Reading a minibinder's interface with a DUF167 protein

The starting design is a 65-residue minibinder with two helices, and the prediction finds no dependable way to seat it on its target, a DUF167 domain-containing protein from Candidatus Binatus sp.

Starting design: MRRYTARELEELMYEVQRKAKEVLVEIERRGDDEELQREYNFLRSIMLILYEAYHEKAQEEARAQ

Target: MTDPPNRRERAKPNDPSWMRIGVGEIVIDVSAQPRSSRRGVVRAGPQGLVIAVNSAPEKGKANDELIDYLADELRIPRAAIMMIRGATSRKKIIRIITHEPTRIAARLTRISNPE

Predicted starting complex, target first:
Amino acid sequence: MTDPPNRRERAKPNDPSWMRIGVGEIVIDVSAQPRSSRRGVVRAGPQGLVIAVNSAPEKGKANDELIDYLADELRIPRAAIMMIRGATSRKKIIRIITHEPTRIAARLTRISNPE
Amino acid sequence: MRRYTARELEELMYEVQRKAKEVLVEIERRGDDEELQREYNFLRSIMLILYEAYHEKAQEEARAQ
């Protein structure tokens, strides 16, 4: 059996590996760090953005807070953010629907390097 | 969809997002299957349509002010 390579969208030069820019959307790899007294991006690495949230991990509370944080930070409707993988796991894949992918990508890059 | 306000469209987007999250949780809980995958993809397609309508209506409302 032969498996051809997946023809996924290539990241642009200088784009982080955890962010993929598409037509009308951006897909990012993230994980929530729950039960934190801080809220926000803790670090970014090849495996994604680690975002601290106050909520406990149970019953999707951390997922909801993660989406809220991203919506607030990116200034987009919460409904434009869809989790597409990892609802019950540590590593998550999130789709952001946007007509402004360049602005959103720049913002994500900025918050990924907390000052 | 052209009959709705931007706010009403955003509310519809919220409901679709909530449903899609429920489907994703079920996929991860029960294991993926073709029917659940089709339902998720359908909801994603609806969300793209709603977002386009929302964006157009929001721009229209901004110009009217």
């Amino acid at each position: 059996m032969t498996d051809p390579p997946n023809r996924r969208e290539r990241a642009k030069p200088n784009d982080p590996s955890w962010m993929r820019i598409g037509v009308g959307e951006i897909v990012i790899d993230v994980s929530a760090q729950p039960r934190s007294s801080r809220r926000g991006v803790v670090r970014a690495g090849p495996q994604g953005l680690v975002i601290a949230v106050n909520s406990a991990p149970e019953k999707g509370k951390a997922n909801d807070e993660l989406i809220d944080y991203l919506a607030d930070e990116l200034r987009i409707p919460r409904a434009a953010i869809m989790m597409i993988r990892g609802a019950t796991s540590r590593k998550k894949i999130i789709r952001i629907i946007t007509h402004e992918p360049t602005r959103i990508a720049a913002r994500l890059t900025r918050i990924s390097n907390p000052e | 969809m052209r009959r709705y306000t931007a706010r009403e469209l955003e509310e519809l987007m919220y409901e679709v997002q909530r449903k899609a999250k429920e489907v994703l949780v079920e996929i991860e809980r029960r294991g993926d299957d073709e029917e659940l995958q089709r339902e998720y993809n359908f909801l994603r397609s609806i969300m793209l349509i709603l977002y386009e309508a929302y964006h157009e209506k929001a721009q229209e409302e901004a110009r009217a002010q």

All structures and changes in binding here come from computation, not experiment. Each variant is built from and compared with the template, the leading design at that point.

1. What happens with Q17->L in helix 1 and Y54->N in helix 2? Result: the variant ranks worse, and the starting design remains the template. Neither has a reliable placement, so contacts cannot explain the difference.

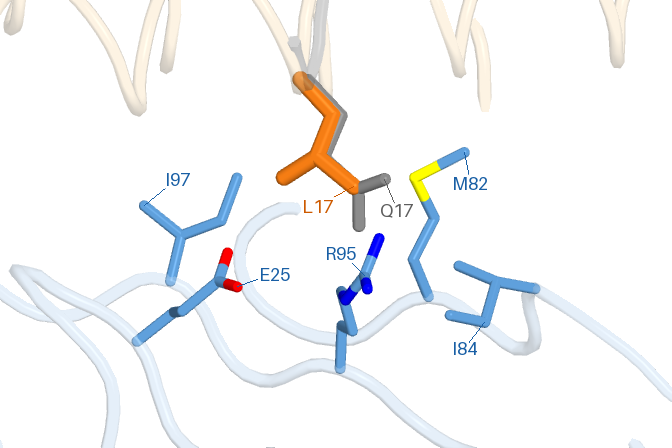
Q17->L near target M82, I84 and R95, with the old binder overlaid on the new pose, the old side chain gray, the new one orange and target residues blue. The close-ups each come from a single predicted structure, whose polar contacts are dashed; the discussion ignores those that don't recur across predictions.

2. How does E52->S in helix 2 fare? Result: it ranks far better and becomes the template. The binder now settles into a defined position, with S52 hydrogen-bonding to the target's H99. A small, neutral hydroxyl probably fits where the longer, charged glutamate does not.

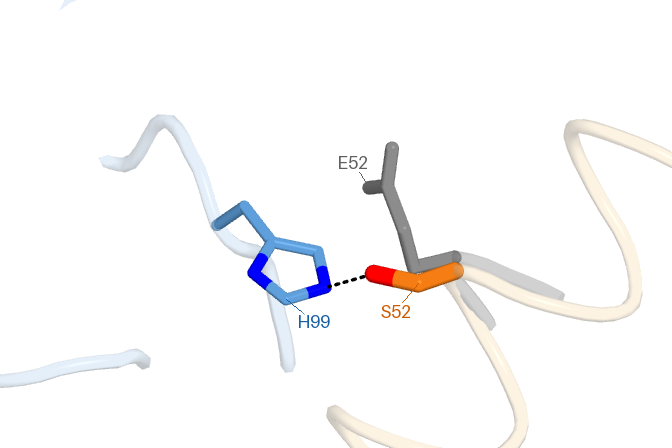
E52->S beside target H99, with the old binder overlaid on the new pose.

3. What comes of L24->R in helix 1 with M47->F in helix 2? Result: the pair ranks far worse. In the template, L24 rests against target M82, I84 and R95, and M47 against target I97; the variant has no trustworthy placement. Arginine may be repelled by target R95, or the rigid phenyl ring may fit poorly.

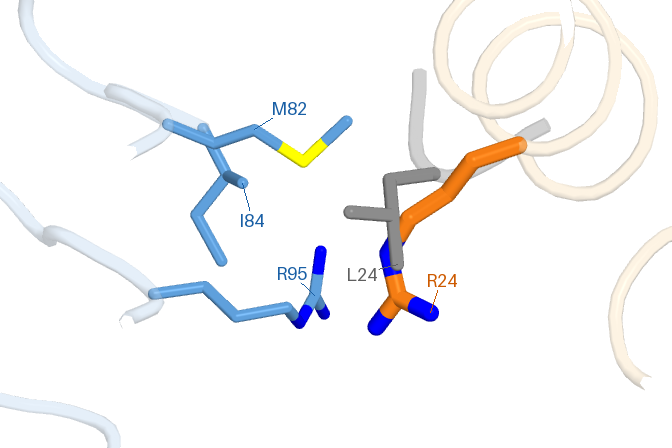
L24->R with target M82, I84 and R95.

4. How do E28->Q in helix 1 and M47->N and Y54->F in helix 2 compare? Result: this variant ranks far worse. The original residues meet target G86, I97 and P77 respectively, and the binder's position becomes uncertain without them. Short, polar asparagine seems a poor partner for isoleucine, though any of the three mutations could contribute.

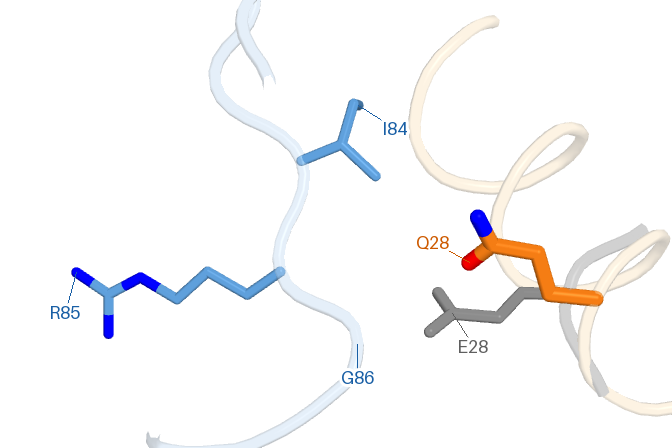
E28->Q near target I84, R85 and G86, with the variant overlaid on the template's pose.

5. What follows from L24->I and R44->E, one in each helix? Result: the design ranks far worse. The template's R44 forms a salt bridge with target E25 and lies along target I97, while the variant cannot be placed reliably. Reversing that charge plausibly turns attraction into repulsion, but the reshaped side chain at 24 may also matter.

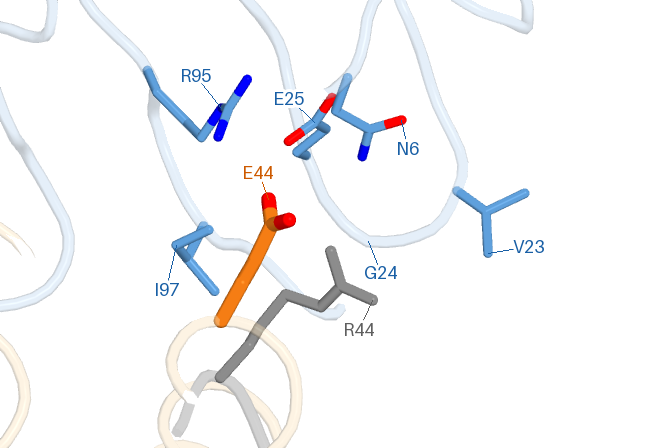
R44->E with target E25, R95 and I97.

6. What does L48->E in helix 2 do? Result: it ranks worse. L48 nestles against target I97, T98 and H99, with a backbone hydrogen bond to H99. With glutamate the binder shifts: E48 pairs with target R95 but approaches the like-charged target E25, and binder Q17 and K21 leave target M82. New salt bridges, including binder K21 to target D64, apparently do not repay the lost packing.

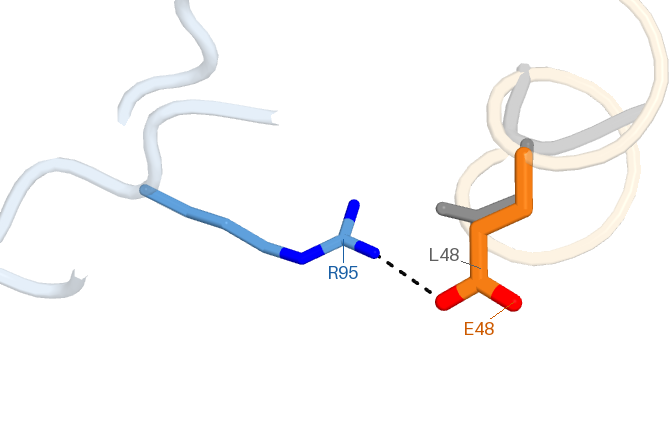
L48->E beside target R95, with the old binder overlaid on the new pose.

7. Where does K21->R in helix 1 land? Result: it ranks about the same, and the template keeps K21. Lysine lies against target M82 and I84, whereas arginine only grazes these and M83. Exchanging one long, positive side chain for another seems to matter little here.

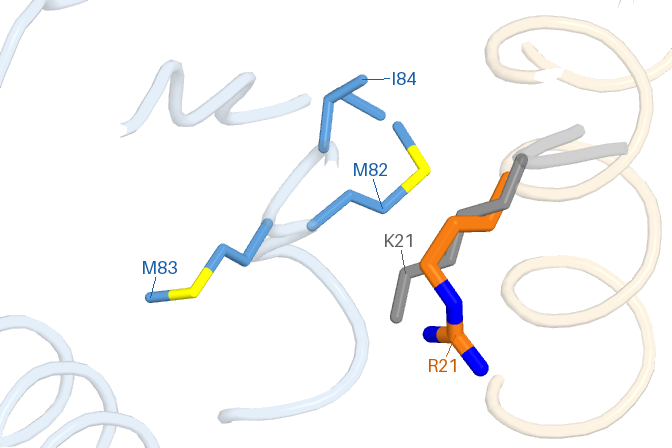
K21->R with target M82, M83 and I84.

8. What about E10->M in helix 1 with M47->N in helix 2? Result: the combination ranks far worse. E10 only brushes target A79 and M47 covers target I97, but the variant has no dependable seat. Both variants containing N47 lose their placement, which casts suspicion on it without isolating it.

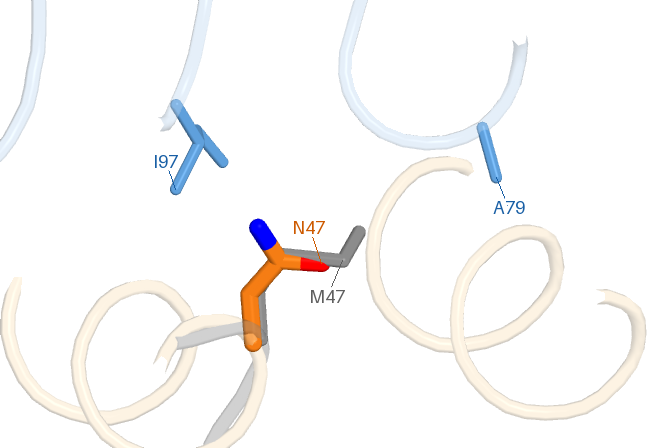
M47->N with target A79 and I97, with the variant overlaid on the template's pose.

9. How does Y14->H in helix 1 turn out? Result: histidine ranks worse. Y14 hydrogen-bonds to target R78 and leans on both R78 and A79, while H14 keeps just a faint touch on A79. The smaller ring probably lacks the reach of tyrosine and its hydroxyl.

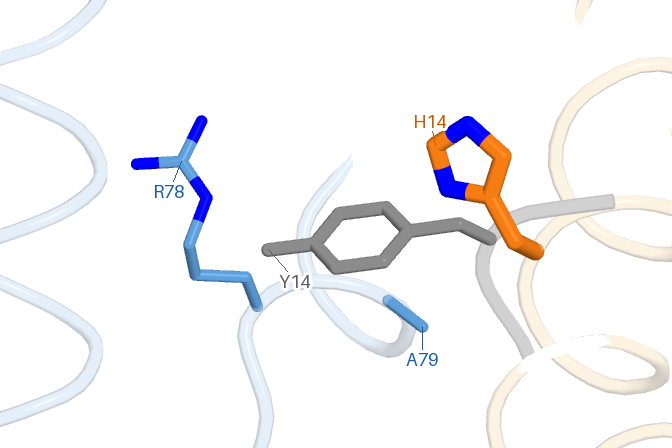
Y14->H with target R78 and A79.

10. What is the effect of M13->I in helix 1 with L48->G and Y54->Q in helix 2? Result: together they rank far worse. The template uses these positions to cover target A79, the I97 to H99 stretch and P77, and the variant's placement is unreliable. Glycine removes a side chain and tends to loosen helices, making it a plausible but unproven cause.

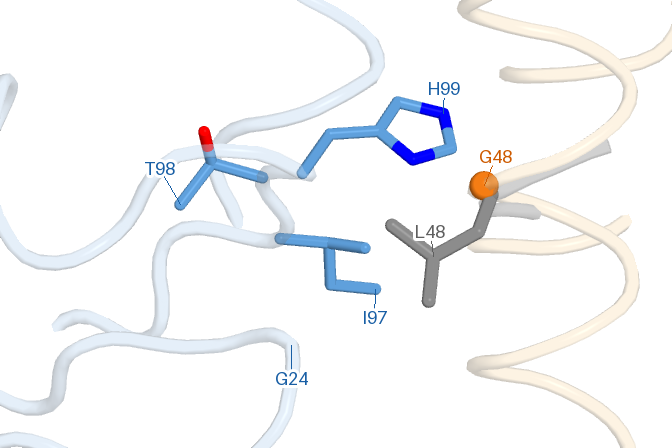
L48->G near target I97, T98 and H99, with the variant overlaid on the template's pose.

11. How do K21->M and E28->V in helix 1 fare with R44->M in helix 2? Result: the variant ranks far worse. M21 preserves the contact with target M82 and I84, but V28 leaves target G86 and only skims R85. M44 cannot make the salt bridge to target E25, and the hydrogen bonds from binder Y40 to target E25 and binder S52 to target H99 also go. Y40 bonds to target R95 instead, which seems too little compensation.

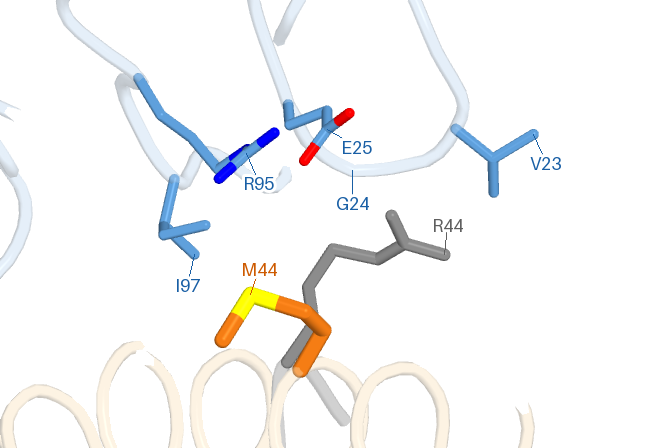
R44->M with target E25, R95 and I97.

12. What happens when K21->M in helix 1 joins Q37->E and H55->E in helix 2? Result: this ranks better, and all three enter the template. M21 covers target M82 and I84 as lysine does, while positions 37 and 55 make no lasting contact before or after. Uncharged methionine may suit that greasy patch, and added negative charge may suit an arginine-rich target, but the effects cannot be separated.

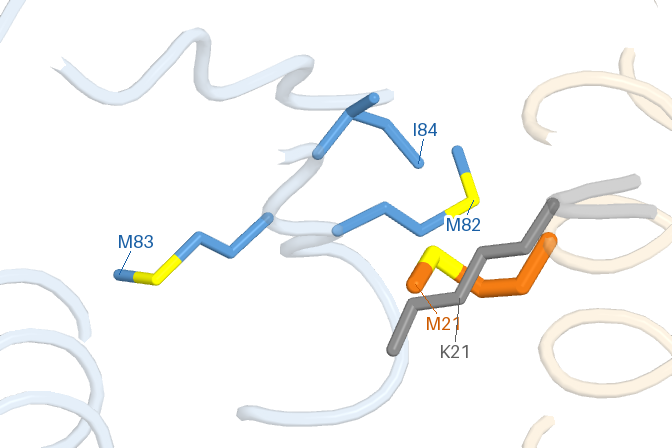
K21->M with target M82, M83 and I84.

13. What comes of M21->N in helix 1 with R44->Y and S52->K in helix 2? Result: the trio ranks far worse. N21 gives up target M82 and I84, merely grazing M83. Y44 hydrogen-bonds to target E25 and meets M82, R95 and I97, but lacks arginine's salt bridge and its bond to the target's V23 backbone. Position 52 has only slight contact with target H99 either way, so the losses at 21 and 44 are the more visible explanations.

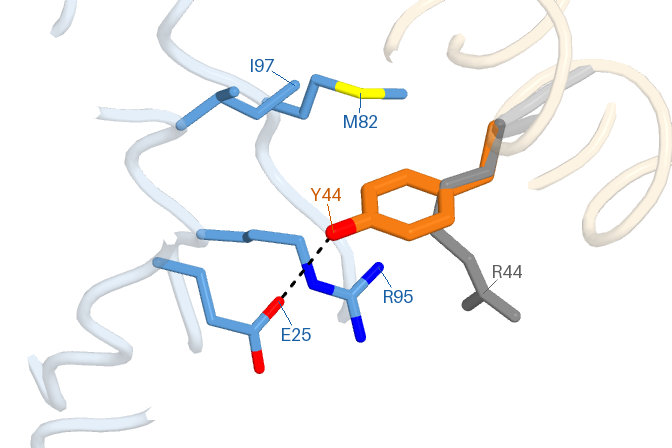
R44->Y with target E25, M82, R95 and I97, with the old binder overlaid on the new pose.

14. Where do A20->M in helix 1 and Y51->I in helix 2 leave the design? Result: it ranks better, and both mutations join the template. A20 scarcely reaches target M82, whereas M20 presses against M82 and I97. I51 retains target P77 and A80 and trades I76 for I97. Although binder L24 loses target M82 and I84, the pair may enclose I97 more snugly; neither mutation is tested alone.

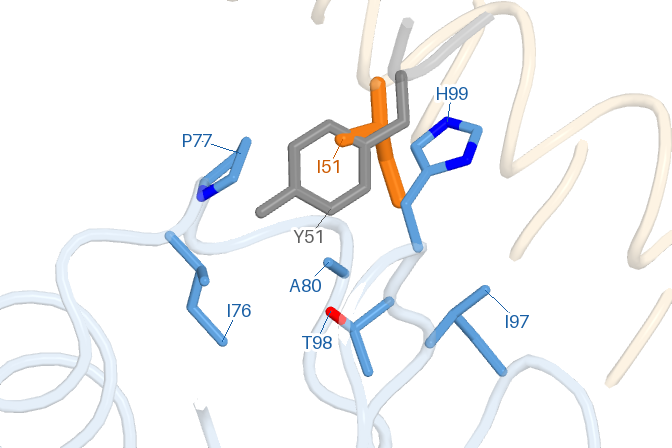
Y51->I with target I76, P77, A80 and I97.

15. How do M21->W in helix 1 and R44->Y and I51->H in helix 2 perform? Result: they rank far worse. The template's residues here hold target M82 and I84, E25, and P77, A80 and I97 respectively, and the variant cannot be seated with any certainty. Three rings may be hard to accommodate, and the positive charge at 44 is gone again.

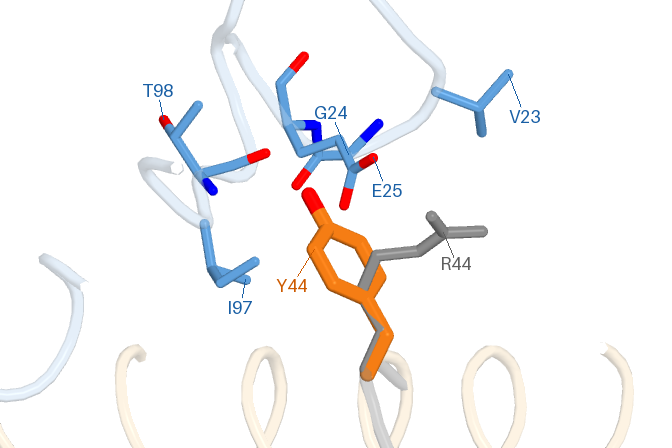
R44->Y near target V23, E25 and I97, with the variant overlaid on the template's pose.

16. What does M13->I in helix 1 do alone? Result: the variant ranks worse. M13 spans target P77 and A79, while I13 reaches only A79. Binder Q17 also loses its hydrogen bond to the target's I81 backbone, and binder M20 leaves target I97. The shorter, branched side chain probably disturbs how this helix lies.

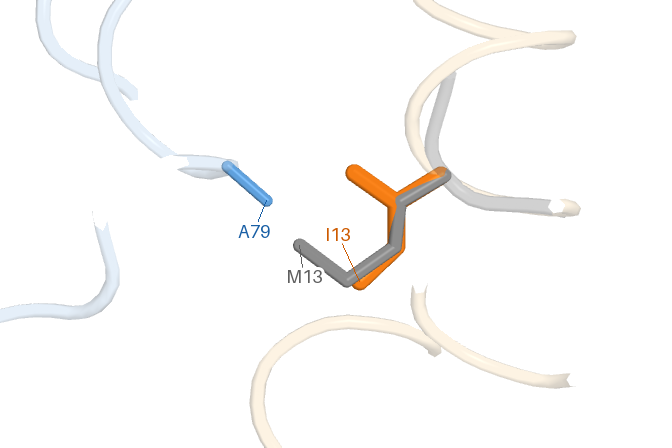
M13->I beside target A79, with the old binder overlaid on the new pose.

17. What about E28->Y in helix 1 with L48->F in helix 2? Result: the pair ranks worse. E28 forms a salt bridge with target R85 in this template, and Y28 finds no stable partner. F48 keeps target I97, T98 and H99 and adds G24, but lacks the backbone hydrogen bond to H99. Either lost interaction could account for the drop.

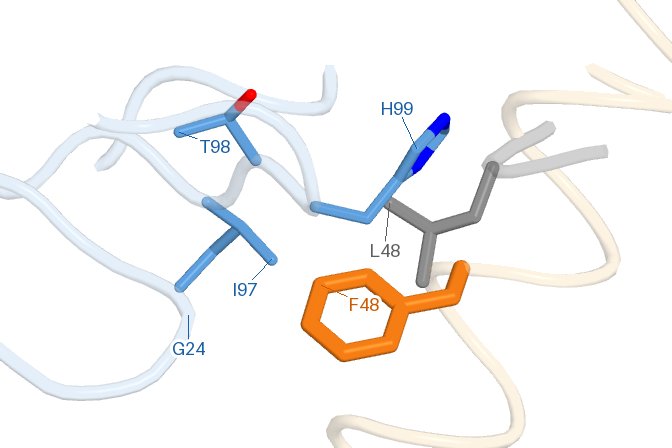
L48->F with target G24, I97, T98 and H99.

18. How does E55->T in helix 2 compare? Result: the ranking is essentially unchanged, and E55 stays. Glutamate now lies against target P77, which threonine only brushes, and binder R44 loses contact with target G24. These contacts appear to count for little.

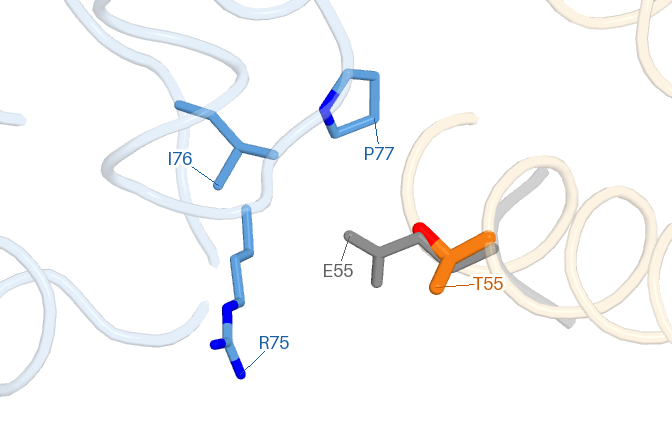
E55->T with target R75, I76 and P77.

The best design overall comes from variant 14 and carries A20->M, K21->M, Q37->E, Y51->I, E52->S and H55->E. It ranks far better than the start and has a confidently predicted interface.

Final design: MRRYTARELEELMYEVQRKMMEVLVEIERRGDDEELEREYNFLRSIMLILISAYEEKAQEEARAQ

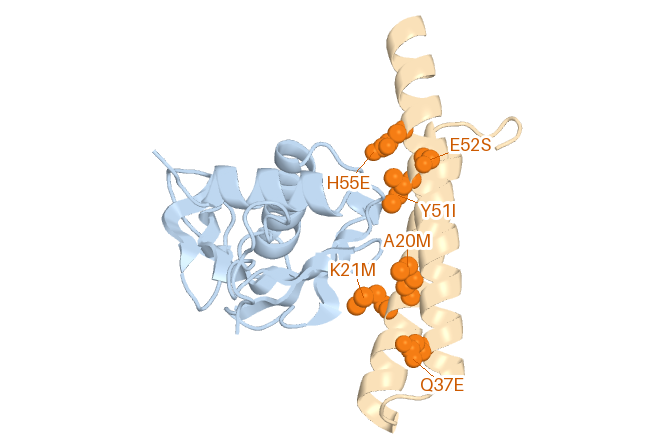
The whole final complex, with the target pale blue, the binder pale orange and side chains that differ from the start as orange spheres.

What does this target want? The predictions favor nonpolar side chains over its strand residues M82, I84 and I97, supplied by binder M20, M21, M47, L48 and I51. At the target's P77 to A80 stretch, they favor long, flexible M13 and the reach of Y14, which hydrogen-bonds to target R78, with binder Y54 also covering P77.

Polar partners surround this core in the model: binder R44 pairs with target E25, binder E28 with target R85, and small binder S52 with target H99. Binder Q17 bonds to the target's backbone at A79 and I81, and binder Y40 to target E25 and R95.

Single mutations argue against glutamate at binder positions 48 and 52, histidine at 14 and isoleucine at 13. The predictions also discourage replacing R44, M47 or L24, although those changes always come with others. Binder position 55 appears more forgiving, accepting glutamate or threonine about equally.